A minibinder for a bacterial prolyl isomerase

A tryptophan on a short helix marks this site, lining an aromatic pocket otherwise built from strands and loops. The target is a peptidyl-prolyl cis-trans isomerase from Gammaproteobacteria, and the binder has 76 residues. All structures and binding effects here are predicted by computation, not measured in a laboratory.

Target sequence: MSSKEDKIKCESVDQLDQIQIVEGLKAKILKKGFGRAAVKGDYAKTNVWLWLYDESSENNRGKFIWESGSSPFEFQLGANQVIKGWDLGVPCMLEGETRELIIDGDLAYGSSGAGEIPPDATLIFVIELLKLTATD

Starting binder: QPKGFPSEKEKLAILKKYPNDIRKATEAAIELLKERYNIDDPTETKGSLYPYKDPESLAENLKFVFKRILEEQANQ

Here is the predicted structure of the unmutated complex.
């Protein structure tokens, strides 16, 4: 449940340093947002970039895998339809925020991999939260 | 180069074709994605599903997206 006008109790990342949200999930704010915080049930429009994590690459961004491009990626937050690292890492993002998530394979595509993502790969997603619309 | 999900223009065109049938609109969007990737075999390895978990999740989200667009249009 999220009612409209619900006050977010996110003591979320509001600093530019990297933090660990849970085992296997790290987050860093790249650009601060100024809008309301995302909650379960929100309809979200985002710009998205995806790389494989590579310890020796600049900013750890290895092979580029995918981006949403000119059409924002749109989804309902917290609906258990995206990889777990997103359901754990996107809540509490502020509208207008850009956040970097480093997601271990266990919270992404695991031992199966997906497309160009090899088994057990750690991923870097950069997510710009463009717009939130409440869905209740 | 990577192909994204249906653009706003593409979604509106699909809804114009199926204005009262979100299920058919969703199926059309999925077929568009299959065609867009099928030239390169987009169902291979399920790579076209980033960041979705699986095809069912993609379908449910597209249905939700179309519902939101229709609701926004009704409120204009």
């Amino acid at each position: 449940m999220s009612s409209k006008e619900d006050k977010i109790k996110c003591e979320s990342v509001d600093q530019l340093d990297q933090i660990q949200i849970v085992e296997g999930l790290k987050a860093k704010i790249l650009k601060k947002g100024f809008g309301r915080a995302a909650v379960k049930g929100d309809y979200a429009k985002t710009n998205v970039w995806l790389w494989l994590y590579d310890e020796s690459s600049e900013n750890n961004r290895g092979k580029f895998i995918w981006e949403s491009g000119s059409s924002p990626f749109e989804f309902q937050l917290g609906a258990n339809q995206v990889i777990k690292g997103w359901d754990l890492g996107v809540p509490c993002m502020l509208e207008g925020e850009t956040r970097e998530l480093i997601i271990d394979g266990d919270l992404a595509y695991g031992s199966s991999g997906a497309g160009e993502i090899p088994p057990d790969a750690t991923l870097i997603f950069v997510i710009e939260l463009l717009k939130l619309t409440a869905t209740d | 180069q990577p192909k994204g999900f249906p653009s706003e223009k593409e979604k509106l065109a699909i809804l114009k074709k199926y204005p009262n049938d979100i299920r058919k609109a969703t199926e059309a969007a999925i077929e568009l994605l299959k065609e867009r990737y099928n030239i390169d075999d987009p169902t291979e390895t399920k790579g076209s599903l980033y960041p979705y978990k699986d095809p069912e999740s993609l379908a449910e989200n597209l249905k939700f997206v179309f519902k939101r667009i229709l609701e926004e249009q009704a409120n204009q």

The binder's loop at positions 50 to 53 reaches toward that tryptophan, the target's W86, while its third helix lies along the target's Y43 and E74 to Q81. Each mutant is compared with the baseline, the best design so far. Edited positions always belong to the binder.

1. The edit is P to F at position 51, where proline sits among the target's W66, F73, W86 and F125 and makes a backbone hydrogen bond with I83. The mutant is predicted to bind worse. Phenylalanine keeps those contacts and adds the target's V48 and Y109, but the binder's Y50 loses its hold on the target's A114. The larger ring may crowd the pocket.

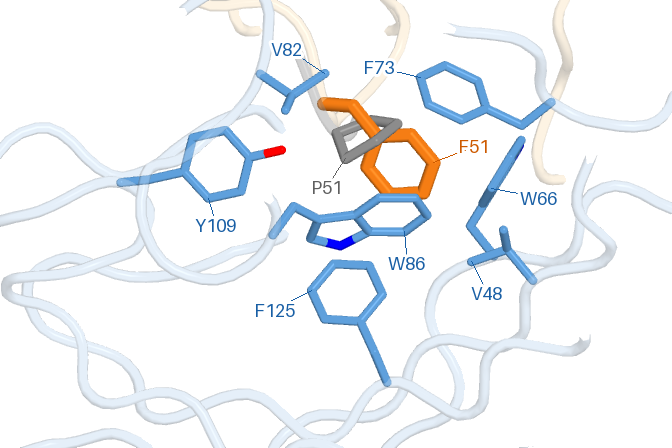
P to F at position 51 near the target's W66, F73 and W86, with the old side chain gray, the new one orange and target residues blue. Only one of the repeated predictions is pictured each time, with dashes for its possible hydrogen bonds; only those that persist from model to model count as bonds in the text.

2. K to D at position 53 replaces a loop lysine that rests on the target's N80 and Q81 and bonds to Q81 backbone to backbone. The modelled interface deteriorates. No reliable pose emerges, perhaps because a short acid cannot replace lysine's reach and positive tip.

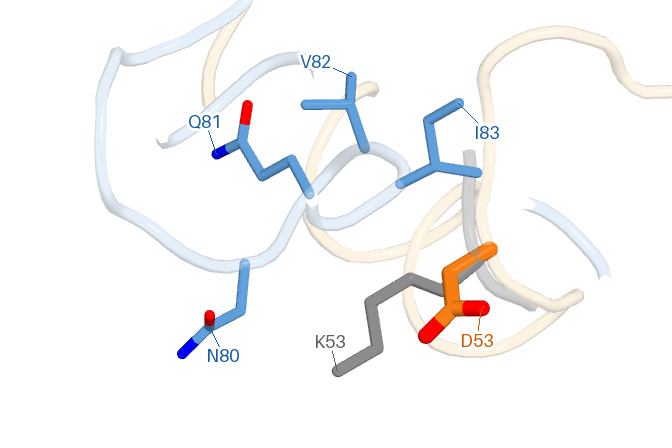
K to D at position 53, beside the target's N80 and Q81.

3. Y to N at position 50 removes a ring nestled against the target's L50, I65, W66, Y109, A114 and I117, along with a hydroxyl bonded to the backbone of A114 and E116. This is predicted to weaken binding. The binder cannot be placed with confidence, and asparagine is probably too small and polar for this greasy patch.

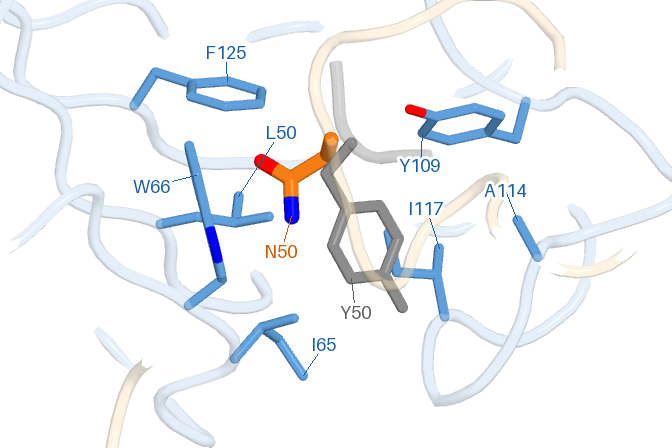
Y to N at position 50, among the target's L50, I65, W66 and I117.

4. On the third helix, R to L at position 68 changes a residue lying against the target's Y43. The mutant ranks about the same, so the edit is not kept. Leucine also touches Y43, suggesting that this contact needs no charge.

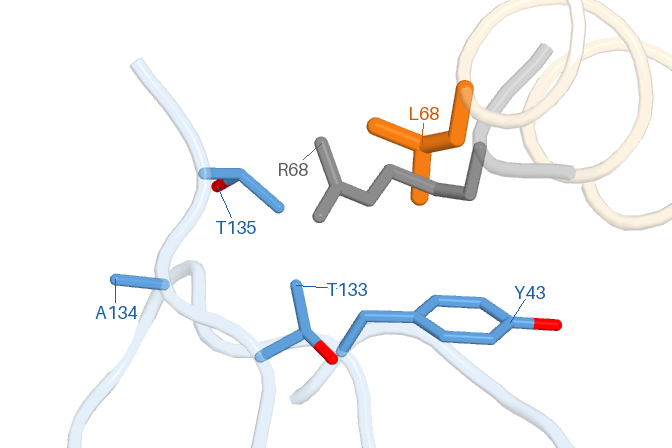
R to L at position 68, near the target's Y43 and T133.

5. K to M at position 53 puts a long, uncharged chain where lysine meets the target's N80 and Q81. Predicted binding is worse. With no trustworthy pose, one can only infer that length without the amino group is insufficient.

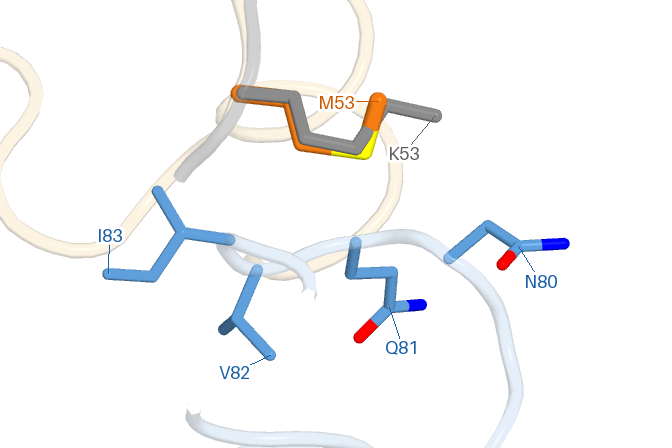
K to M at position 53, with the target's N80 to I83.

6. V to T at position 65 swaps a methyl for a hydroxyl on a helix residue touching the target's Y43 and E74. The mutant ranks worse. Threonine only grazes Y43, and the binder's F5 and K11 lose their contacts with the target's F73 and E74, respectively. Since the shapes are similar, polarity is a plausible cause.

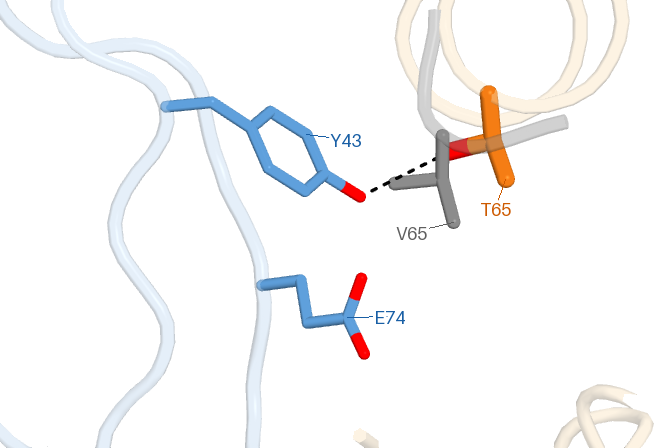
V to T at position 65, facing the target's Y43 and E74.

7. K to I at position 53 offers the target's N80 and Q81 a branched hydrocarbon instead of lysine. The edit is predicted to weaken binding. Isoleucine keeps the old contacts and adds the target's V82, so contacts alone do not explain the loss. As with aspartate and methionine, the missing amino group may matter.

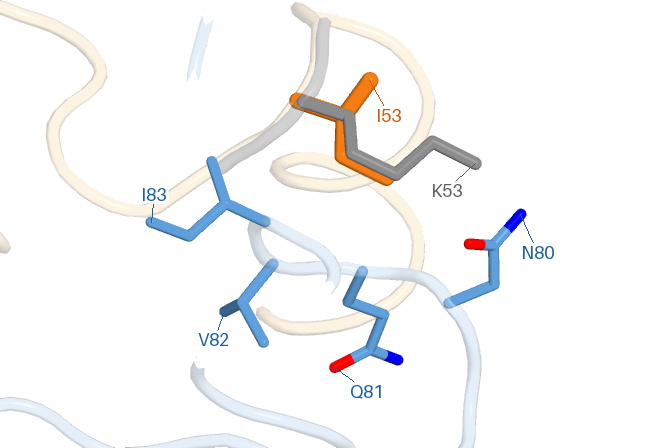
K to I at position 53, near the target's N80, Q81 and V82.

8. P to V at position 51 exchanges the proline in the target's W86 pocket for another small nonpolar residue. Predicted binding is essentially unchanged, and the baseline stays. Valine trades the target's F125 for V82 and keeps the I83 backbone bond. Compactness seems to matter more than proline's ring.

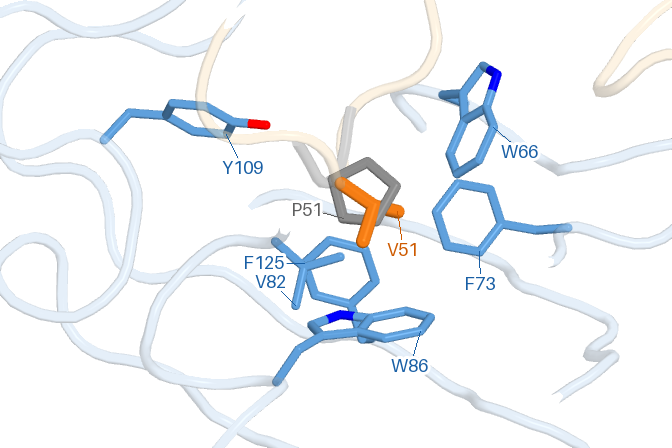
V in place of P at position 51, among the target's W66, F73, V82 and W86.

9. V to D at position 65 introduces an acid where valine touches the target's Y43 and E74. The modelled interface deteriorates. Aspartate hydrogen bonds to Y43, but the binder shifts and its K11 loses the salt bridge to the target's E74. Like threonine, it may be too polar, with repulsion from E74 a possible added cost.

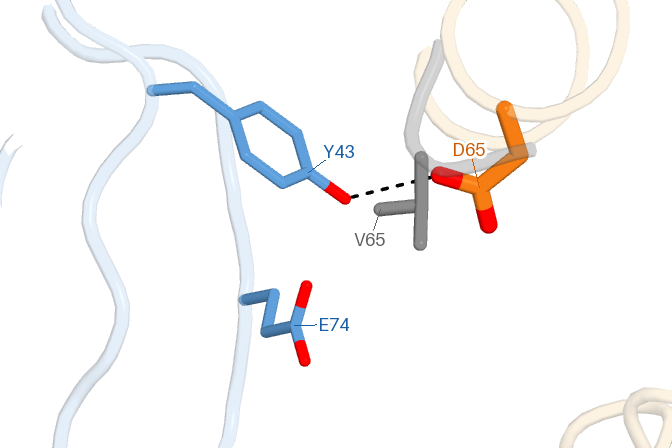
V to D at position 65, beside the target's Y43 and E74.

10. Y to R at position 50 replaces the ring held by the target's L50, I65, W66 and I117 with a flexible cation. This mutant is predicted to bind worse. Its pose is uncertain, and the likely problem is putting a charge on a hydrophobic surface.

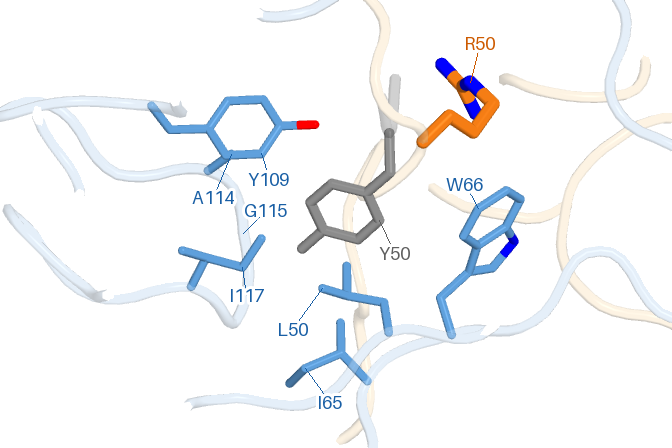
Y to R at position 50, near the target's I65, W66 and Y109.

11. P to D at position 51 puts a carboxylate where proline contacts the target's W66, F73, W86 and F125. The mutant ranks far worse. No dependable pose results, probably because burying a charge among aromatic rings strips away its water without compensation.

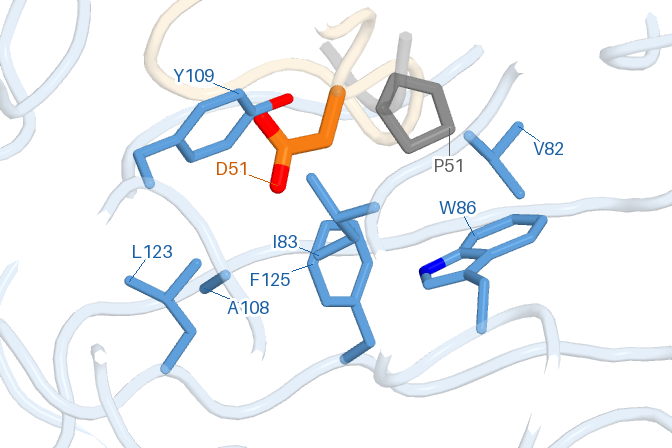
P to D at position 51, laid onto the earlier design's pose near the target's I83, W86 and F125.

12. Y to H at position 52 shrinks a loop residue that leans on the target's F73 and bonds through its backbone to Y109. The mutant is predicted to bind better and becomes the baseline. Histidine keeps both interactions. The binder's N61, F64 and R68 gain contacts with the target's Q81, Y43 and E74, respectively, although the K11 salt bridge and V65's contact with Y43 disappear. The smaller ring may let the third helix settle differently.

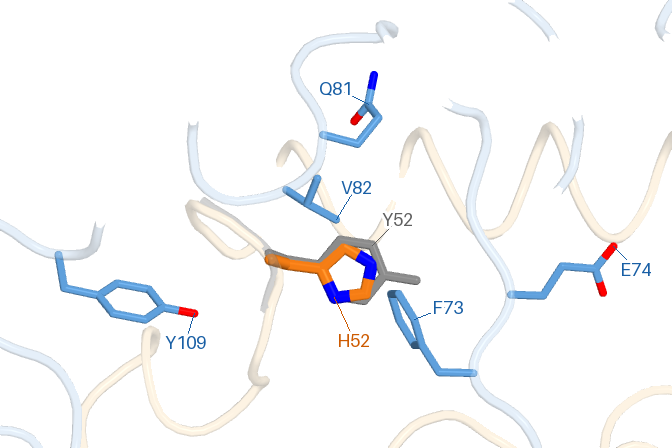
Y to H at position 52, near the target's F73 and Y109.

13. Y to F at position 50 removes the hydroxyl that bonds to the backbone of the target's A114 and E116. The mutant ranks level with the baseline and is set aside. Those bonds vanish, but the ring still meets the target's L50, I65, W66, Y109 and I117. It is apparently the ring that does the work.

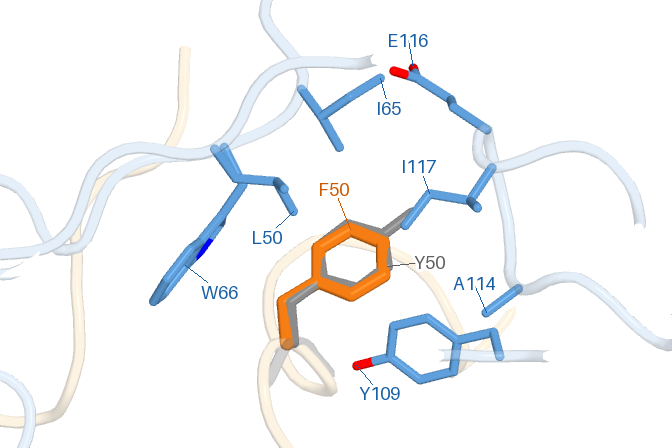
Y to F at position 50, with the target's W66, A114 and E116.

14. S to T at position 57 adds a methyl to a third-helix serine touching the target's Q81. Binding is predicted to weaken. Threonine gains a bond to Q81's backbone and the K11 salt bridge returns, but the binder's N61 and F64 lose bonds to the target's Q76 and Y43, respectively. The extra bulk may nudge the helix.

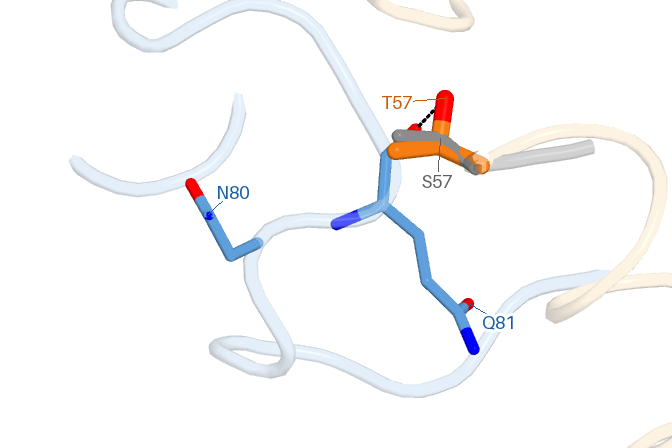
S to T at position 57, beside the target's N80 and Q81.

15. F to H at position 64 changes a helix residue that lies against the target's Y43, Q76 and A79 and bonds to Y43 through its backbone. The modelled interface improves, and this edit joins H52 in the baseline. Histidine retains only the Y43 interactions, while the binder's F5 gains a backbone bond to the target's S71. The contacts give no clear explanation, though a polar ring may suit this rim.

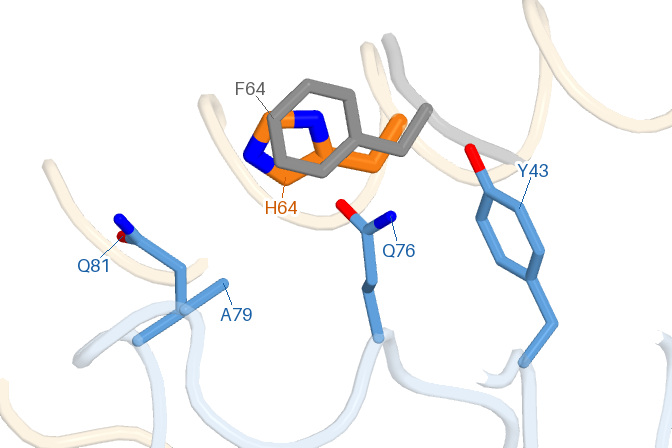
F to H at position 64, near the target's Y43, Q76 and A79.

16. Y to F at position 50, now alongside both histidines, again deletes the hydroxyl bonded to the target's A114 and E116. Predicted binding holds steady, and tyrosine stays. The ring keeps most of its contacts, further suggesting that the hydroxyl is dispensable.

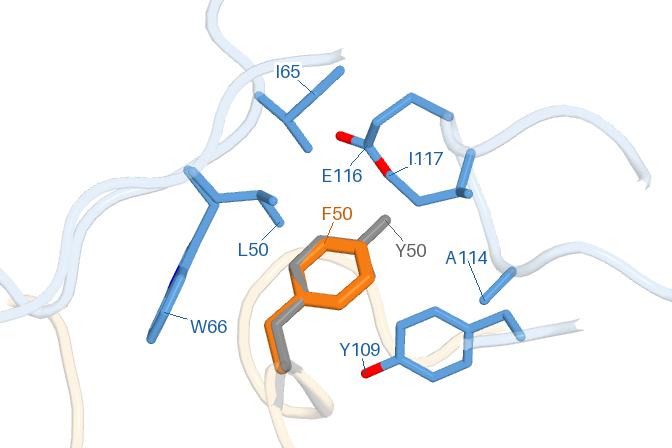
Y to F at position 50, among the target's L50, I65, W66 and I117.

17. S to G at position 57 removes the side chain resting on the target's Q81. The mutant ranks worse. Glycine scarcely reaches Q81, and the binder's F5 loses contacts with the target's S71 and E74. Taken with threonine, this suggests a narrow size preference, though glycine may also loosen the helix.

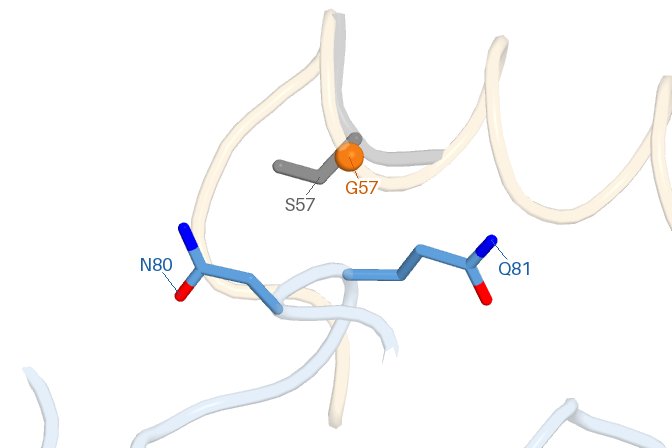
S to G at position 57, near the target's N80 and Q81.

The best design carries Y to H at position 52 and F to H at position 64. It ranks far better than the start, with a confidently modelled interface.

Final binder: QPKGFPSEKEKLAILKKYPNDIRKATEAAIELLKERYNIDDPTETKGSLYPHKDPESLAENLKHVFKRILEEQANQ

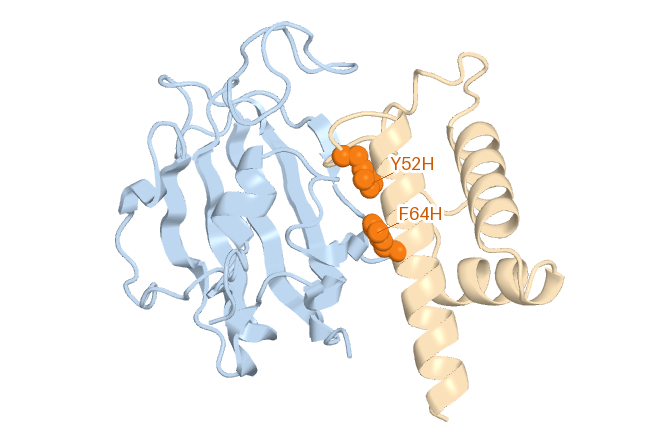
The final complex, with the target pale blue, the binder pale orange and the changed side chains as orange spheres.

For this target, the predictions favor a binder loop with an aromatic ring at 50, either Y or F, and a compact nonpolar residue at 51, either P or V, in the W86 pocket. They prefer histidine at 52 and lysine at 53, which in the final model hydrogen bonds to the target's N80.

Along the third helix, they favor serine at 57, histidine at 64 and valine at 65, while 68 accepted leucine in the starting design. They disfavor charge or a small polar residue at 50, an acid or a large ring at 51, uncharged or acidic replacements at 53, a size change at 57, and polarity at 65.